Engineer: The target is DNA ligase from Dorea formicigenerans, possibly a single domain: MLKQPERESRNVNDLFYEMEGRQIQKMNKVLADVELTKAEEKTLIWLAGWEESTVDYLMSVIEKTARIRADQKGGYAHKYKCESDK

The starting antibody Fv, numbered sequentially along each chain, is: VH: QVQLQESGPGLVKPSETLSLTCTVSGGSSGGNVKLYGWIRQPPGKGLEWIGSILSSGSTEYNPSLKSRVTISVDTSKNQFSLKMNSMTAADTAVYYCARNDITRDPDGEVPTPLSFGYWGQGTLVTVSS VL: QSALTQPPSVSGAPGQRVAISCTGSSANIGAGYYVHWYQQLPRTAPKLLIYGNNKRPSGVPDRFSGSQSGTSASLVITGLQPEDEADYFCQSFDSSLKAYVFGTGTKVTVL

Analyst: All structures and binding changes here are predictions, not measurements.

Engineer: Is the interaction likely to be reinforced by heavy-chain D105P with light-chain Y34R?

Analyst: No, likely undermined, so the starting design remains the reference. There, light-chain Tyr34 rests against target Asn11, and heavy-chain Asp105 grazes target Trp46. The variant cannot be placed reliably, so contacts cannot explain the decline.

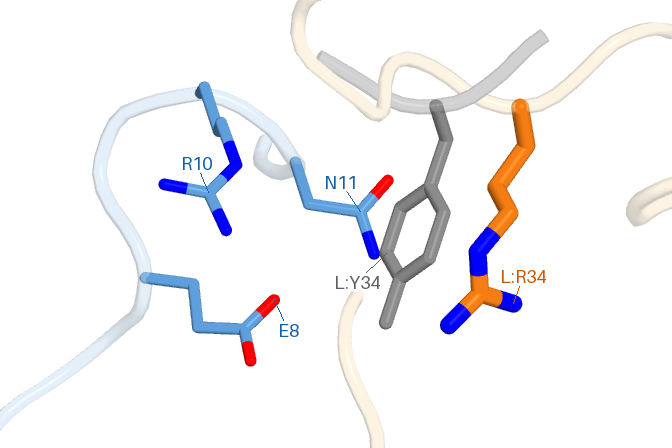
Light-chain Y34R near target Glu8, Arg10 and Asn11, with the old side chain gray, the new orange and target residues blue. The close-ups each come from a single predicted structure, whose polar contacts are dashed; some don't hold up in repeat predictions, and the text doesn't count them.

Engineer: Are heavy-chain S58I and R104M expected to increase affinity?

Analyst: No; little change is expected, and neither is kept. Heavy-chain Ile58 fits against target Leu15, Glu18, Met19 and Arg22, where serine hardly reached. Heavy-chain Met104 still meets target Phe16 and Trp46, but loses arginine's salt bridge to Glu20 and backbone hydrogen bond to Trp46. Gains and losses may cancel.

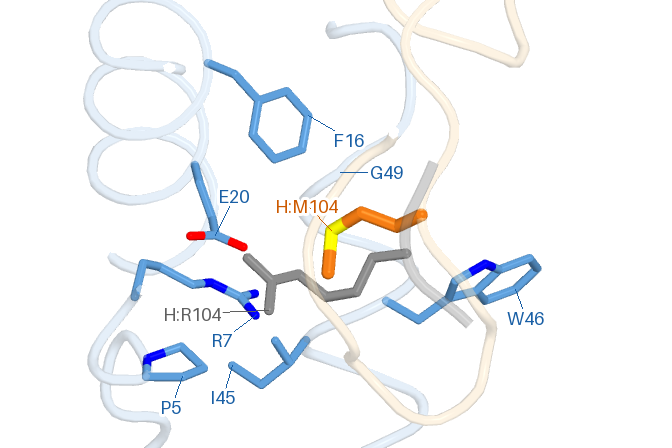
Heavy-chain R104M with target Phe16, Glu20 and Trp46.

Engineer: Is this binder improved by heavy-chain L114I and light-chain Y100R?

Analyst: It appears not; predicted binding stays similar, and the reference stands. Heavy-chain Ile114 settles against target Asn13, which leucine only brushed. Light-chain Arg100 keeps the hydrogen bond to target Val12's backbone but gives up tyrosine's packing there.

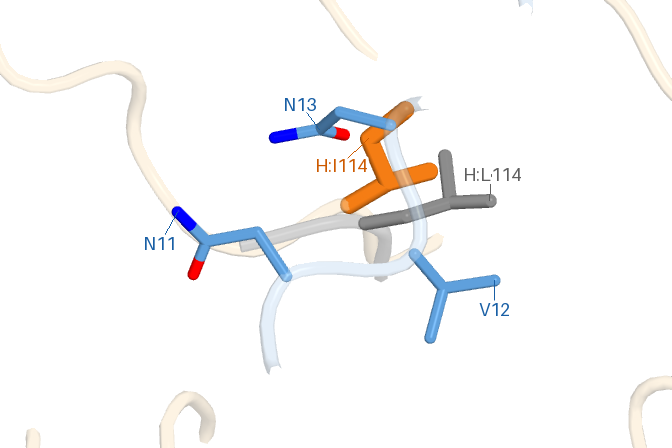
Heavy-chain L114I beside target Asn11, Val12 and Asn13.

Engineer: Briefly, what is the expected effect of heavy-chain P111G and light-chain F93V?

Analyst: Essentially none, so both are dropped. Heavy-chain Pro111's contact with target Phe16 and Tyr17 disappears, as does light-chain Phe93's with target Val12. New contacts elsewhere, including a hydrogen bond from heavy-chain Glu60 to target Asn13, may compensate.

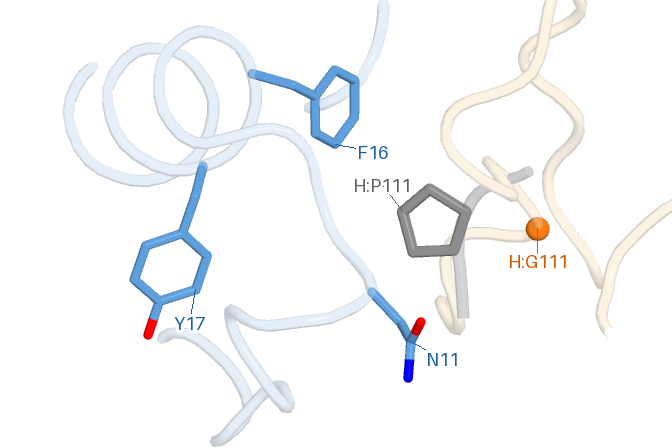
Heavy-chain P111G with target Asn11, Phe16 and Tyr17.

Engineer: Are heavy-chain E60L and L114D likely to reinforce the interaction?

Analyst: No, it is likely left as is, and neither carries forward. Heavy-chain Leu60 removes a negative charge near target Asp14 and still touches Leu15, while heavy-chain position 114 remains marginal. Any relief of repulsion may be offset by heavy-chain Leu54 losing target Met19.

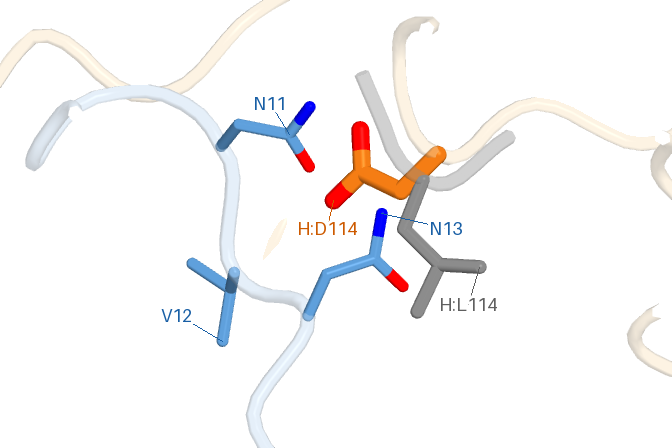
Heavy-chain L114D beside target Asn11, Val12 and Asn13.

Engineer: Should we expect higher affinity from heavy-chain R104P and V110P?

Analyst: Yes, an increase is expected, and this becomes the reference. Heavy-chain Pro104 gives up target Phe16 and the Glu20 salt bridge, keeps the backbone hydrogen bond to Trp46, and nestles against Trp46, Gly49 and Trp50. Heavy-chain Pro110 only skims target Asn11, where valine packed. Proline's rigid, nonpolar ring plausibly suits the tryptophans, though neither substitution is isolated.

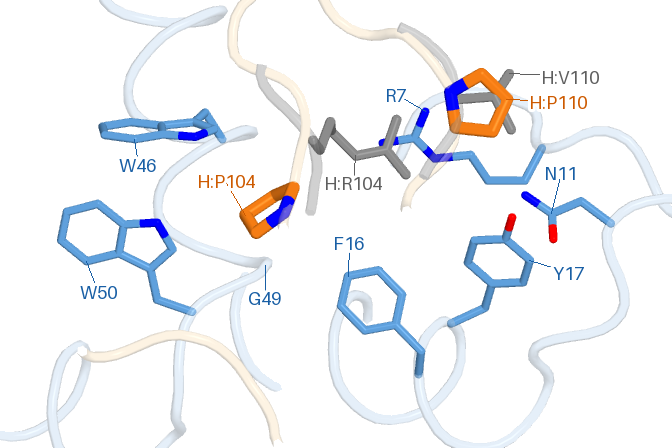
Heavy-chain R104P and V110P with target Asn11, Trp46, Gly49 and Trp50.

Engineer: Do heavy-chain V33Y and light-chain Y34H improve the binder?

Analyst: It appears not; predicted binding worsens, and both are discarded. Light-chain His34 adds a hydrogen bond to target Asn11. Heavy-chain Tyr33 trades target Phe16 for Glu51 and Glu52, while heavy-chain Ser55 loses its bond to target Glu51 and heavy-chain Pro104 its packing against target Trp46. The bulkier tyrosine may displace its neighbours.

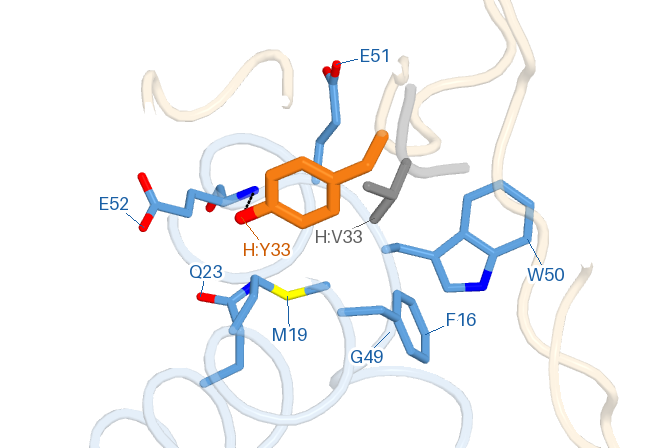
Heavy-chain V33Y among target Phe16, Met19, Trp50, Glu51 and Glu52.

Engineer: What should heavy-chain P104S and P111L do to binding?

Analyst: They are expected to diminish it, so the reference holds. Heavy-chain Ser104 hydrogen-bonds to target Glu20 but abandons Trp46, Gly49 and Trp50. Heavy-chain Leu111 loses proline's hold on target Asn11, Phe16 and Tyr17. New polar contacts apparently cannot replace packing against those aromatic rings.

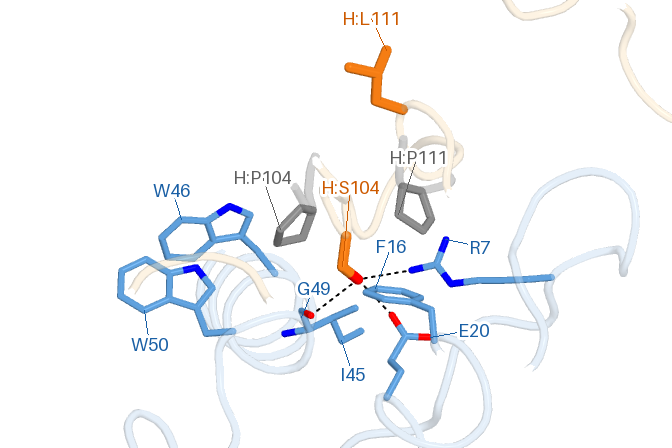
Heavy-chain P104S and P111L with target Phe16, Glu20, Trp46 and Trp50.

Engineer: Is the interaction likely to be reinforced by heavy-chain I102V and light-chain A31S?

Analyst: No, likely unchanged, and neither is retained. Both are conservative: heavy-chain Val102 meets target Phe16 as isoleucine did, and light-chain Ser31, like alanine, scarcely reaches target Arg10.

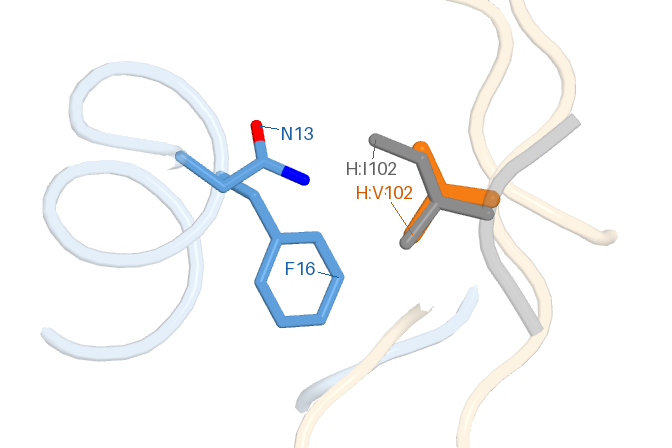
Heavy-chain I102V near target Asn13 and Phe16.

Engineer: Are heavy-chain G108L and light-chain N53D expected to raise affinity?

Analyst: Yes, a rise is expected, making this the reference. Heavy-chain Gly108 offered a backbone hydrogen bond to target Arg7; leucine instead lies against target Lys42, Ile45 and Trp46. Light-chain position 53 has no stable contact before or after, although light-chain Gly32 gains a backbone bond to target Arg10. Burying nonpolar surface may help, but the two contributions cannot be separated.

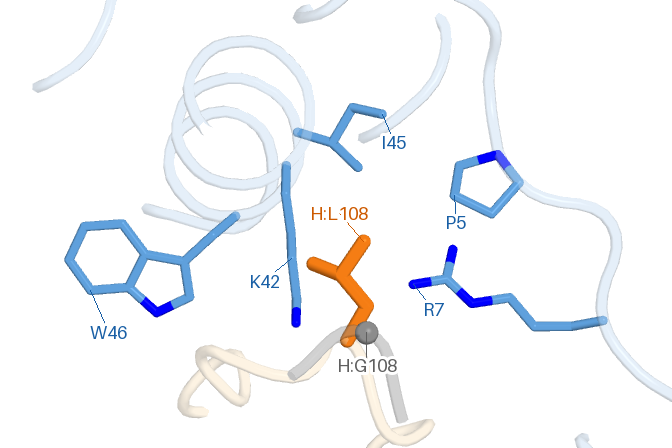
Heavy-chain G108L with target Arg7, Lys42, Ile45 and Trp46.

Engineer: Is the binder improved by heavy-chain D105G and P111G?

Analyst: It appears not; modelled binding worsens sharply, and the reference stays. Heavy-chain Asp105 grazed target Trp46 and heavy-chain Pro111 covered target Phe16 and Tyr17; neither glycine holds a contact. Packing elsewhere against target Trp50 and Leu15 also thins. P111G was tolerated earlier in a different background, so D105G or the glycines' combined flexibility may be responsible.

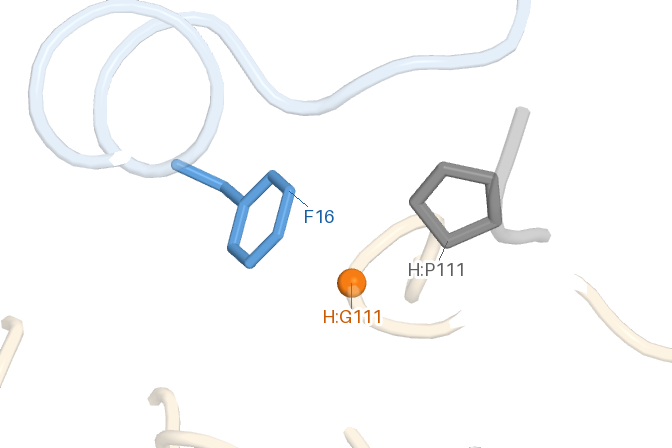
Heavy-chain P111G near target Phe16, with the old binder laid onto the new pose.

Engineer: For my report, what is the expected effect of heavy-chain N32D and L54R?

Analyst: They are expected to diminish binding greatly, and neither is kept. In the reference, heavy-chain Asn32 lies against target Trp50 and heavy-chain Leu54 against target Leu15. Charges may suit those nonpolar surfaces poorly, but the variant has no dependable pose to confirm that.

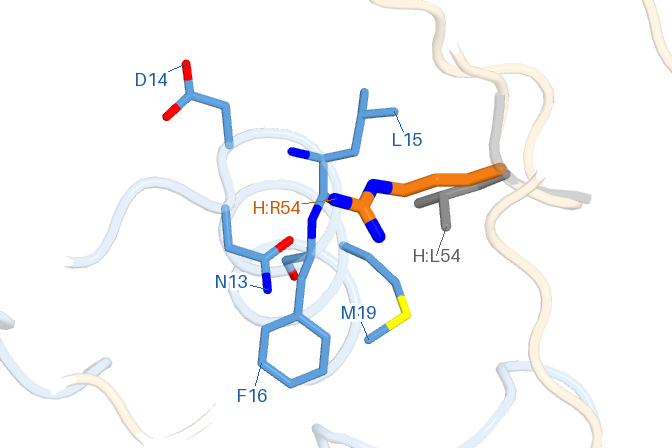
Heavy-chain L54R near target Asp14, Leu15 and Met19, with the variant laid onto the earlier design's pose.

Engineer: Are heavy-chain P104G and P106M likely to strengthen the interaction?

Analyst: No, it is likely undermined severely, so both are dropped. Heavy-chain Met106 keeps target Trp46 and adds Thr43. Heavy-chain Gly104 retains the backbone bond to target Trp46 but none of proline's packing, and heavy-chain Asn32, Val33 and Thr103 all lose target Trp50. A looser loop may release that tryptophan.

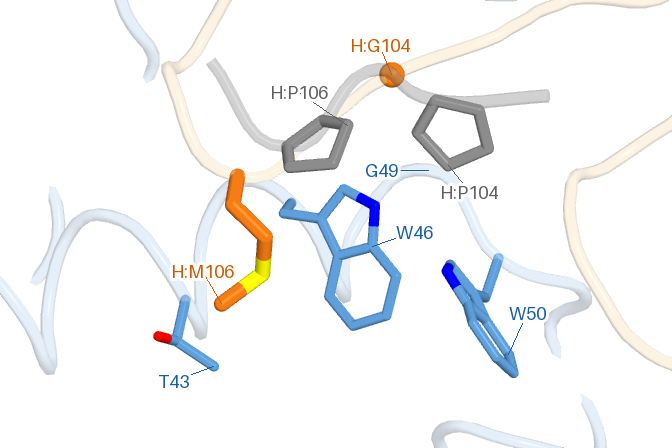
Heavy-chain P104G and P106M with target Thr43, Trp46, Gly49 and Trp50.

Engineer: Is affinity expected to increase with heavy-chain N32S and P104R?

Analyst: No; a decrease is expected, and the reference stands. Heavy-chain Ser32 only brushes target Trp50, where asparagine packed. The restored heavy-chain Arg104 holds neither proline's contacts nor its original salt bridge. Again, a weaker grip on target Trp50 may matter.

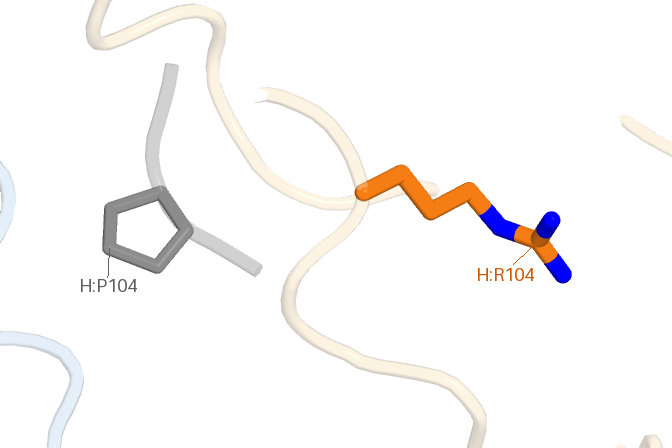
Heavy-chain P104R, with the old binder laid onto the new pose and no target residue close enough to draw.

Engineer: Is this binder improved by heavy-chain L114F and light-chain N54D?

Analyst: It appears so; predicted binding improves, and both are kept. Heavy-chain Phe114 leans on target Asn13 and forms a backbone hydrogen bond to Asn11, where leucine had no lasting contact. Light-chain position 54 stays unengaged. Heavy-chain Ser56 and Ser58 gain hydrogen bonds to target Glu52 and Arg22, respectively, suggesting better overall seating, though neither substitution can be credited alone.

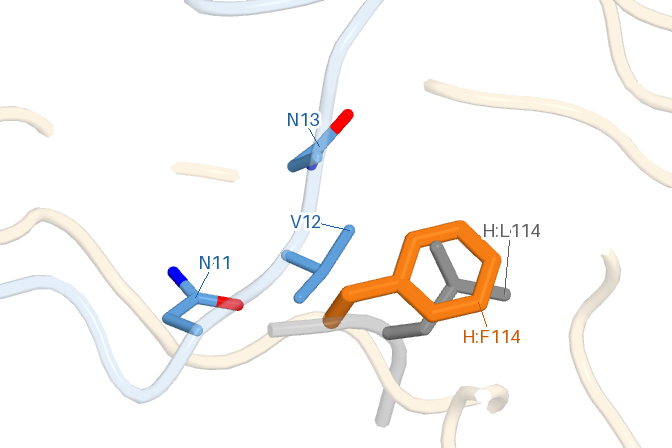
Heavy-chain L114F beside target Asn11, Val12 and Asn13.

Engineer: Which design is best overall?

Analyst: This last variant, carrying heavy-chain R104P, G108L, V110P and L114F with light-chain N53D and N54D. It is predicted to bind far better than the start, with moderate confidence in its interface: VH: QVQLQESGPGLVKPSETLSLTCTVSGGSSGGNVKLYGWIRQPPGKGLEWIGSILSSGSTEYNPSLKSRVTISVDTSKNQFSLKMNSMTAADTAVYYCARNDITPDPDLEPPTPFSFGYWGQGTLVTVSS VL: QSALTQPPSVSGAPGQRVAISCTGSSANIGAGYYVHWYQQLPRTAPKLLIYGDDKRPSGVPDRFSGSQSGTSASLVITGLQPEDEADYFCQSFDSSLKAYVFGTGTKVTVL

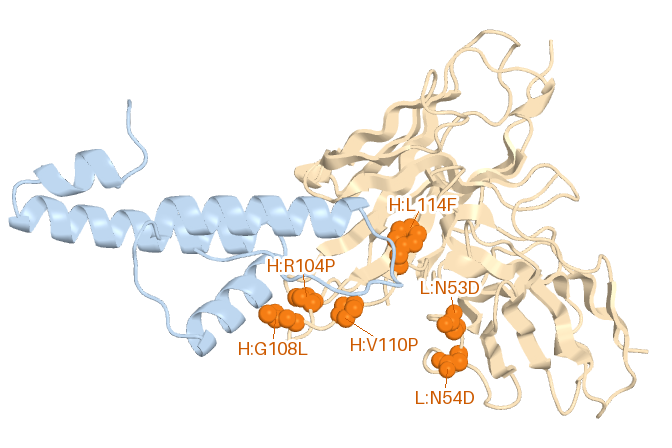
The final complex, target pale blue and binder pale orange, with side chains that differ from the start as orange spheres.

Engineer: What does this target want from a binder?

Analyst: The predictions favor nonpolar packing on its helices, although paired substitutions leave individual preferences inferred. On the heavy chain, that means proline at 104 against target Trp46 and Trp50, and leucine at 108 against target Lys42, Ile45 and Trp46. Aliphatic heavy-chain residues at 33, 54 and 102 cover target Leu15, Phe16 and Met19, with heavy-chain Pro111 against target Phe16 and Tyr17.

Along the target's Arg10 to Asn13 loop, they favor backbone hydrogen bonds and aromatic side chains: heavy-chain Phe114 and light-chain Tyr33, Tyr34, Phe93 and Tyr100. In the final model, light-chain Asp53 also forms a salt bridge with target Arg10, and heavy-chain Asp107 with target Lys42.

They disfavor variants with glycine at heavy-chain 104 or 105, charges at heavy-chain 32 and 54, or a bulky ring at heavy-chain 33. Above all, they argue against giving up packing around target Trp46 and Trp50.